# Shaping a minibinder against a DUF3368 domain

Target, a DUF3368 domain-containing protein from Bacillota (possibly one domain of it): MLDRIVIINSTPIIALASIECLHLLKELYNVVYIPKAVKDEVSAKQDSKAQTALARAGEWIQVRYIENVESKKFFRVQLHDGEVEVMILGKELGADLLVIDDYIAREYAKYLDFKVTGTLGVILKAKEKGIIEKVRPLMDALIDNGIYIGKKVYEDVLKIAEE

Starting binder, an 86-residue minibinder: MSLEELLDSFFEFYDEVEEKIKKKGIEIKLVGMFLQEKNGKYRFNAMFRDKNGKLQVVPVEDPKENAEEALEKFKEAVKKLIEKLQ

In silico complex, binder last:
């Protein structure tokens, strides 16, 4: 059964775009959503790959405005606006999955009863579905683009992928 | 007390807790406070990071229909936690 409502944070978009793999989101989930704050964060980066990839996505990455702006007042947290809006939008849309990399943001989302994955989870899922052949080259590409992957996490991902 | 006044009190308490942790030299960090509201019930929460980087949310209590009572119980729970820490 396909996940129907998937919401993506800024960091996974930037990471996947950096290795030219943003399309994995379309192949896995067909349509994904981002709150306006996430679009703004990606646009504010001086990272032409992420901006170009987001622009080229067009209809399959749908930008949404949160309706319950007052809900932001319920949080005083060390998170970016994009992360807070991902959780608010998730509640508004009834999200089946949130794609978030930040450890604190992931723990907040889990506490709020969301299912959560990250960039590496997307890559693992893509291999599971036969969309990509191997995860290791993509993880190495992420590292080459300055994205931190802890040694234990790297090894755990390879173990899950049977590589 | 209005919800806005409760939120003001809640986030003033944030500053109070942060200051107390710093003054006592406790090796934990307050990383956020947030209000949950569902079906007319309220629960106030704080998330702490311990010295090992693990996150904990306090308190773990049932939501309450009375928001002021929920906030008072939350403050009591957090104060007790801080007092237990050296």
């Amino acid at each position: 059964m396909l996940d129907r409502i998937v919401i993506i944070n800024s960091t996974p978009i930037i990471a996947l775009a950096s290795i030219e793999c943003l399309h994995l989101l379309k192949e896995l989930y067909n349509v994904v959503y981002i709150p306006k704050a996430v679009k703004d964060e990606v646009s504010a980066k001086q990272d032409s790959k992420a901006q170009t990839a987001l622009a080229r996505a067009g209809e399959w990455i749908q930008v949404r405005y949160i309706e319950n702006v007052e809900s932001k007042k319920f949080f005083r947290v060390q998170l970016h606006d994009g992360e807070v809006e991902v959780m608010i939008l998730g509640k508004e849309l009834g999200a089946d999955l949130l794609v978030i990399d930040d450890y604190i943001a992931r723990e907040y989302a889990k506490y709020l009863d969301f299912k959560v994955t990250g960039t590496l989870g997307v890559i693992l899922k893509a291999k599971e579905k036969g969309i990509i052949e191997k995860v290791r080259p993509l993880m190495d590409a992420l590292i080459d683009n300055g994205i931190y992957i802890g040694k234990k996490v790297y090894e755990d991902v390879l173990k899950i992928a049977e590589e | 007390m209005s919800l806005e006044e409760l939120l003001d009190s809640f986030f003033e308490f944030y500053d109070e807790v942060e200051e107390k942790i710093k003054k006592k030299g406790i090796e934990i960090k307050l990383v956020g406070m947030f209000l949950q509201e569902k079906n007319g019930k309220y629960r106030f929460n704080a998330m702490f990071r311990d010295k090992n980087g693990k996150l904990q949310v306090v308190p773990v209590e049932d939501p309450k229909e009375n928001a002021e009572e929920a906030l008072e119980k939350f403050k009591e729970a957090v104060k007790k936690l801080i007092e237990k820490l050296q």

The site has an exposed stretch of target backbone from Phe74 to Gln78 and, beside it, a helical face bearing Tyr103, Ile104, Glu107, Tyr108, Tyr111 and Leu112. The binder's first strand pairs with that stretch, its first helix covers target Phe74 and Arg76, and its sheet lies against the helical face.

All structures and binding changes here come from computation on predicted interfaces, not from measurement. Each candidate is built on the baseline, the best design so far, and compared with it. Changes always refer to binder residues.

## The first helix and the sheet

What the Phe11Tyr and Leu30Lys candidate does to predicted binding is reduce it. In the baseline, binder Phe11, on the first helix, rests against target Phe75 and Arg76, while binder Leu30, on the first strand, only grazes target Gln78. The candidate has no reliable pose, so neither the added hydroxyl nor the new charge can be singled out.

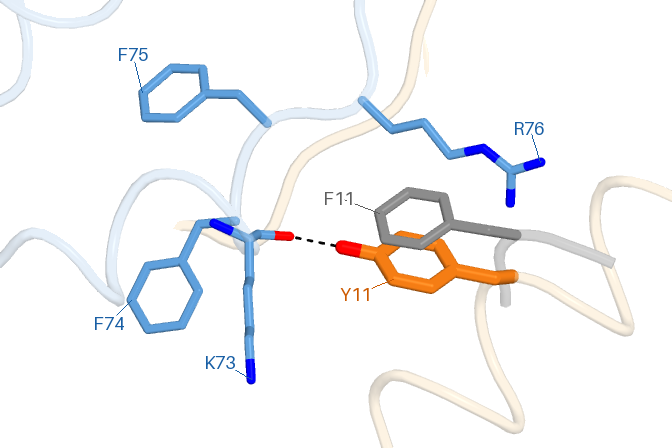
Phe11Tyr beside target Lys73, Phe74, Phe75 and Arg76, with the old side chain gray, the new one orange and target residues blue. Throughout, dashed lines are the polar contacts of just the one model drawn; the text follows the consensus of the predictions, so the two can differ.

Carrying Leu30Asn and Asn45Ile, the modelled complex appears less stable than the baseline. Binder Asn45, on the second strand, lies against target Tyr111 and hydrogen-bonds to it. An isoleucine side chain cannot make that bond, which may matter, but position 30 also changes and the pose is too uncertain to interpret.

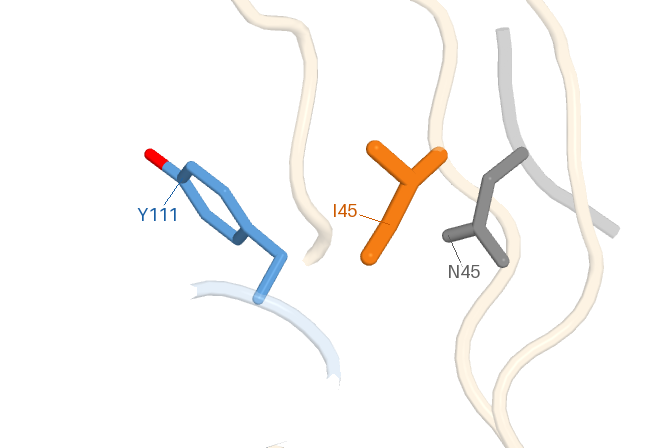
Asn45Ile with target Tyr111.

Should Glu37Ile and Leu55Ile be adopted, the target is expected to be held more tightly. On the first strand, binder Glu37 hardly reaches target Phe74, whereas Ile37 packs against it, a nonpolar partner for an aromatic ring. On the third strand, binder Ile55 keeps target Tyr103 and Glu107, gives up Ile104 and gains a backbone hydrogen bond to Tyr103. Either change could be responsible, and both enter the baseline.

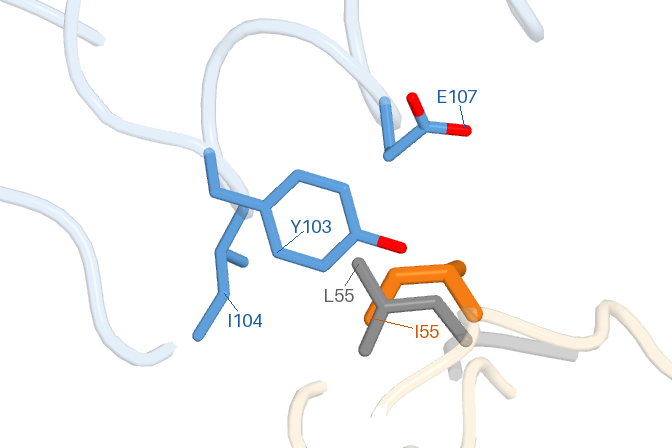
Leu55Ile with target Tyr103, Ile104 and Glu107.

The next changes are Phe11Glu and Phe34Met, and the predicted outcome is essentially unchanged binding. Binder Glu11 only brushes target Arg76, losing the phenylalanine's packing and backbone hydrogen bond. On the first strand, binder Met34 keeps target Phe75 and Tyr108 and trades Tyr111 for Leu112. A flexible nonpolar chain may substitute for the ring here, though the two effects could also cancel. The baseline stays.

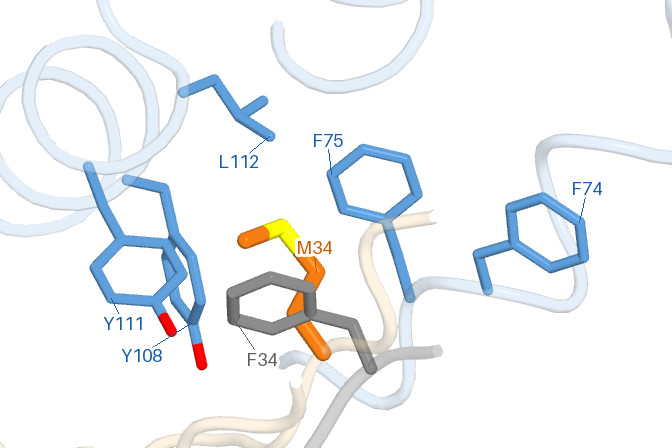
Phe34Met among target Phe74, Phe75, Tyr108, Tyr111 and Leu112.

## Margins of the sheet

For Lys54Pro, the affinity prediction is a decline from the baseline. Either residue makes only glancing contact with target Tyr103, but neighbouring binder Ile55 loses its backbone hydrogen bond to Tyr103 while regaining Ile104. Proline restricts the backbone and lacks an amide hydrogen, so it plausibly distorts the third strand.

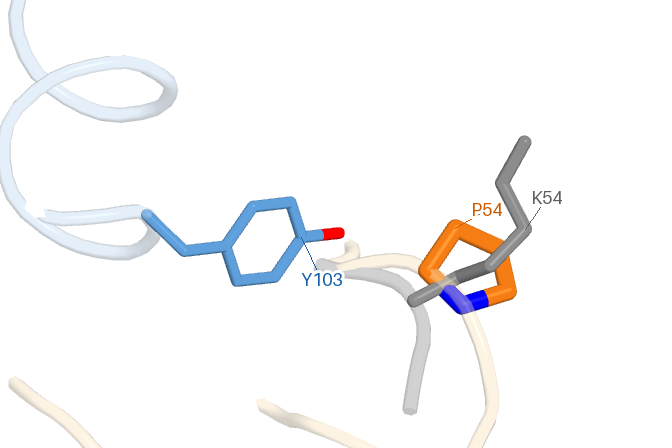
Lys54Pro near target Tyr103.

Basically, Lys29Leu pushes predicted binding neither up nor down. Both side chains sit on the first strand at the fringe of target Gln78, so swapping charge for a hydrocarbon seems to have little to act on. The change is not kept.

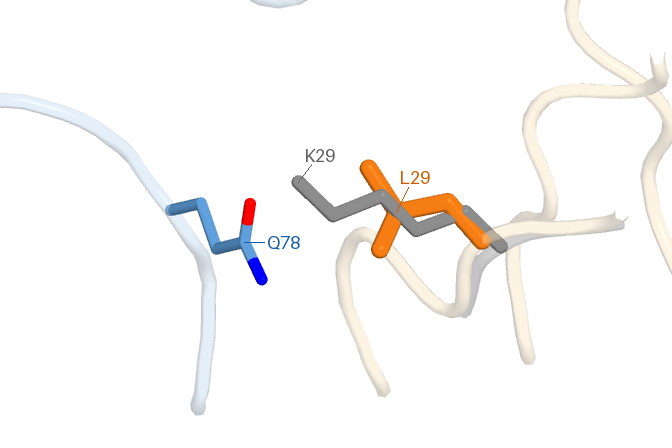
Lys29Leu near target Gln78.

What Gln36Ser with Asn45Ser does to computed binding is weaken it. Binder Gln36, on the first strand, leans on target Leu112, while the shorter serine only skims Leu112 and Lys91. Binder Ser45 preserves both the hydrogen bond and the packing with target Tyr111. Lost reach at position 36 is the more visible explanation, although it is not tested alone.

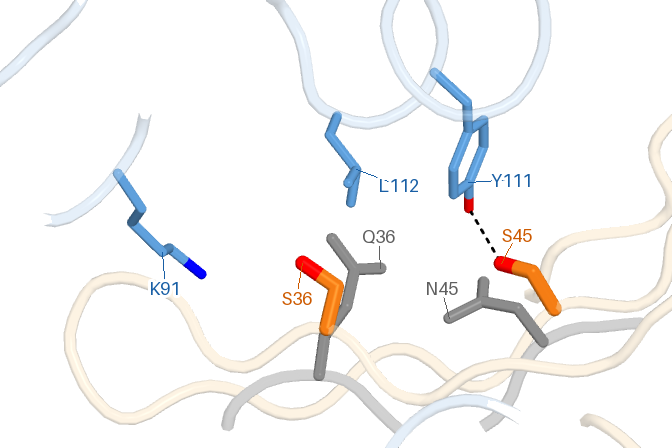
Asn45Ser and Gln36Ser with target Lys91, Tyr111 and Leu112.

## The paired strand and the helix above it

With Tyr14Arg and Val31Ile, the predicted complex appears far less stable than the baseline. Binder Tyr14, on the first helix, lies against target Arg76, and binder Val31 pairs backbone to backbone with target Gln78 while touching Ile104. No dependable pose emerges. Placing an arginine beside Arg76 could cause repulsion, but the isoleucine may contribute too.

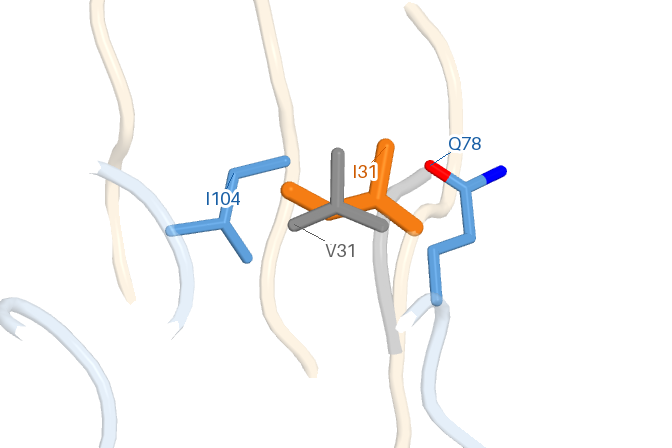
Val31Ile with target Gln78 and Ile104.

Should Met33Glu be adopted, the target is predicted to be held more weakly. Binder Glu33 keeps the backbone pairing with target Arg76 and adds packing and a salt bridge to it. However, binder Tyr14 loses its packing on Arg76, and binder Phe11 loses target Phe75. The new charge pair apparently fails to repay the disturbed packing, or the cost of taking a carboxylate out of water.

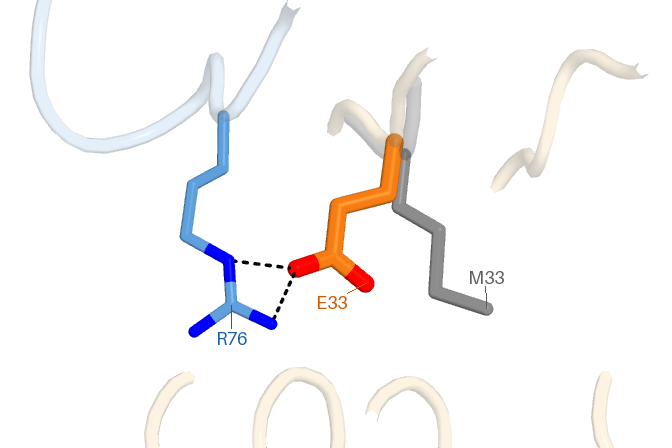
Met33Glu with target Arg76.

Leu7Arg and Leu30Ile are made together, and the computed outcome for binding is a decline. Binder Arg7, on the first helix, still contacts target Lys73 and Phe74, and Ile30 retains the backbone hydrogen bond that Leu30 now makes to target Gln78. The losses lie elsewhere: binder Phe11 gives up target Phe75 and its hydrogen bond to Arg76, and binder Ile37 leaves Phe74. A positive charge near Lys73 might shift the helix, though the pair cannot be separated.

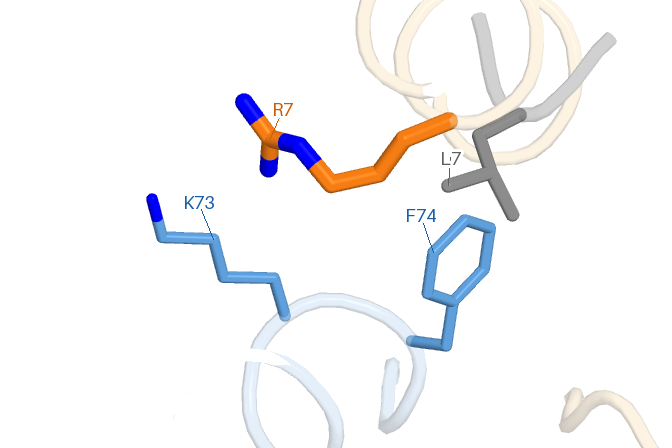
Leu7Arg with target Lys73 and Phe74.

For Gly32Ala with Arg43Tyr, predicted affinity falls far below the baseline. Binder Gly32 sits within the paired strand, lightly touching target Arg76, Val77 and Tyr108, and binder Arg43, on the second strand, hydrogen-bonds to target Tyr111. The candidate cannot be placed with confidence. A methyl group may crowd the strand pairing, or the loss of the arginine may matter.

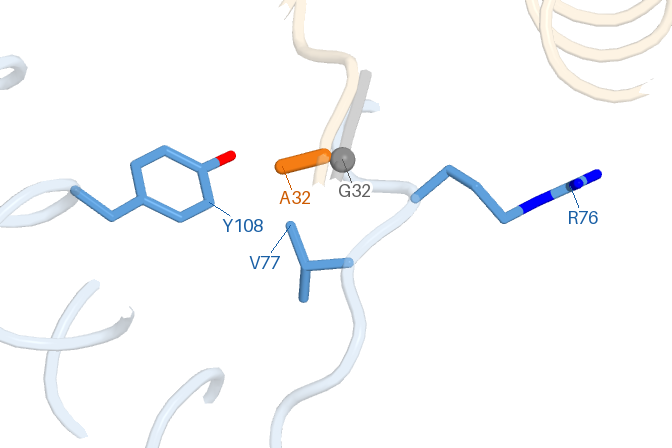
Gly32Ala with target Arg76, Val77 and Tyr108.

Basically, Leu3Lys with Leu7Met pushes modelled binding downward. Binder Leu3, early in the first helix, packs against target Phe74, but lysine only grazes it and Glu70. Binder Met7 keeps target Lys73 and Phe74. Binder Leu6, Phe10 and Phe44 move onto Phe74, while Ile37 leaves it, Phe11 loses target Phe75, and Ile55 loses its hydrogen bond to target Tyr103. The rearranged packing seems a poor exchange.

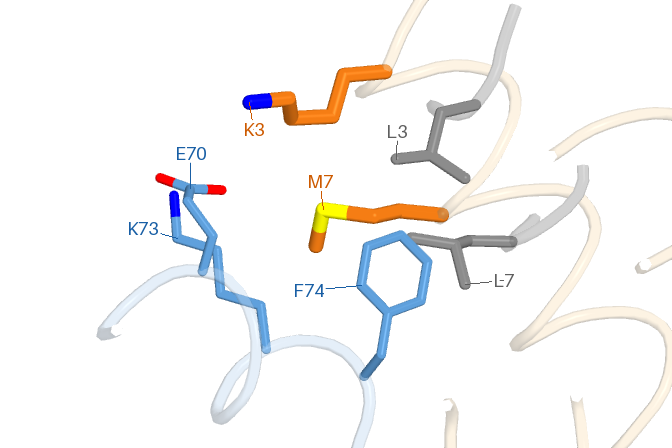
Leu7Met and Leu3Lys with target Glu70, Lys73 and Phe74.

## Around target Tyr108 and Tyr111

What Val31His does to predicted binding is improve it greatly. Like valine, binder His31 pairs with the backbone of target Gln78 and touches Ile104. It also packs against target Gln78, Leu79 and Tyr108, and adds hydrogen bonds to the Gln78 backbone and to Tyr108. Binder Ile55 regains target Ile104 as well. The imidazole ring likely suits this spot because it fills space while satisfying polar groups, which valine and isoleucine side chains cannot satisfy. His31 joins the baseline.

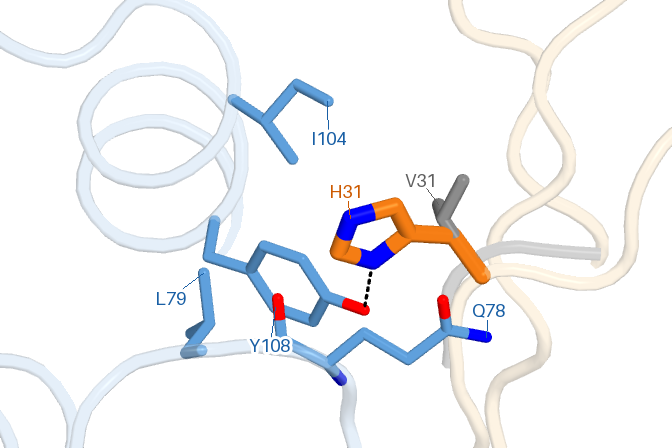
Val31His among target Gln78, Leu79, Ile104 and Tyr108.

Carrying Phe11Val and Phe34Tyr, the complex appears far less stable in the prediction. Binder Val11 scarcely reaches target Arg76, and binder Tyr34 keeps target Phe75, Tyr108 and Leu112 but loses Tyr111. Binder His31 drops a hydrogen bond to the target Gln78 backbone, Asn45 drops its bond to Tyr111, and Ile37 leaves Phe74. New contacts from binder Phe10 and a salt bridge from binder Lys38 to target Asp113 do not compensate. Since Glu11 with Met34 loses similar packing without penalty, the hydroxyl at 34 or the branched valine in the helix may be the cause.

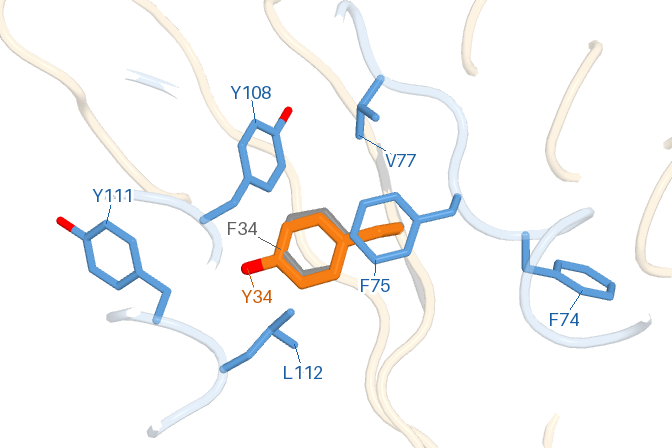
Phe34Tyr among target Phe74, Phe75, Val77, Tyr108, Tyr111 and Leu112.

Should Phe10Met and Pro59Ala be adopted, the model has the target held more tightly. Binder position 10, on the first helix, remains marginal to target Phe74, and position 59, in a loop, remains marginal to target Tyr111. Binder Tyr14 gains a hydrogen bond to target Gln78, while Phe11 loses target Phe75. The direct contacts do not explain the gain, which may reflect a small repositioning. Both changes are kept.

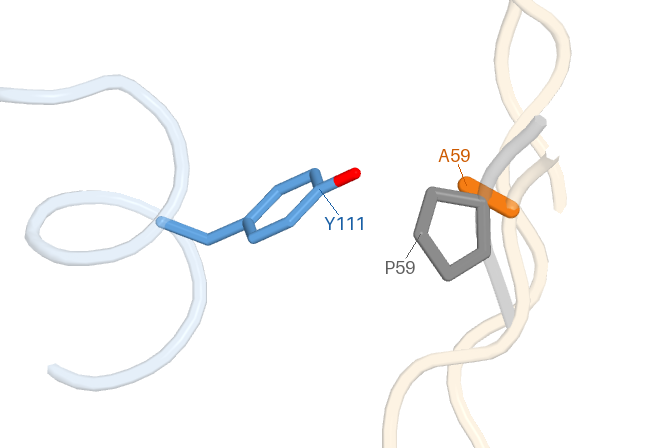
Pro59Ala near target Tyr111.

## What the target wants

The best design carries Phe10Met, Val31His, Glu37Ile, Leu55Ile and Pro59Ala. It has a confidently modelled interface and is predicted to bind far better than the start.

Final binder: MSLEELLDSMFEFYDEVEEKIKKKGIEIKLHGMFLQIKNGKYRFNAMFRDKNGKIQVVAVEDPKENAEEALEKFKEAVKKLIEKLQ

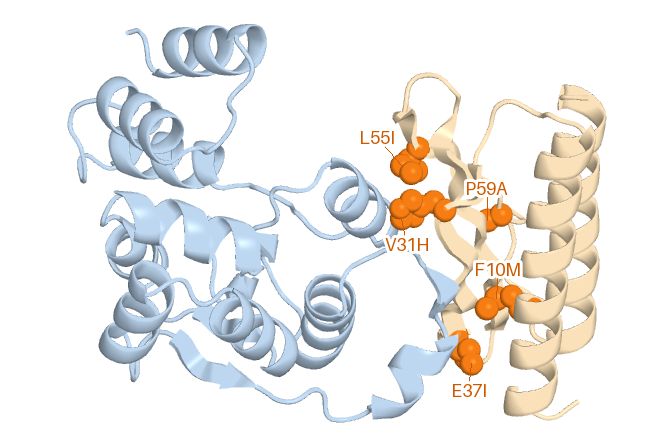
The whole final complex, with the target pale blue, the binder pale orange and side chains that differ from the start as orange spheres.

The predictions favor a strand whose backbone, at binder positions 31, 33 and 35, pairs with target Gln78, Arg76 and Phe74. The clearest side-chain preference is histidine at 31, which both packs and hydrogen-bonds between target Gln78 and Tyr108.

Around that strand, the favored design surrounds target Phe74 with nonpolar residues at binder positions 3, 7, 35 and 37, and meets target Arg76 with Phe11, Tyr14 and a salt bridge from Asp15. On the helical face, it places a nonpolar side chain at 34, one long enough to reach target Leu112 at 36, a hydrogen-bonding partner for target Tyr111 at 45, and isoleucine at 55.

The predictions disfavor proline at binder position 54 and glutamate at 33, despite its salt bridge. With less certainty, because these come only in pairs, they also argue against positive charges at 3, 7 or 14, tyrosine at 34 and replacing Gly32.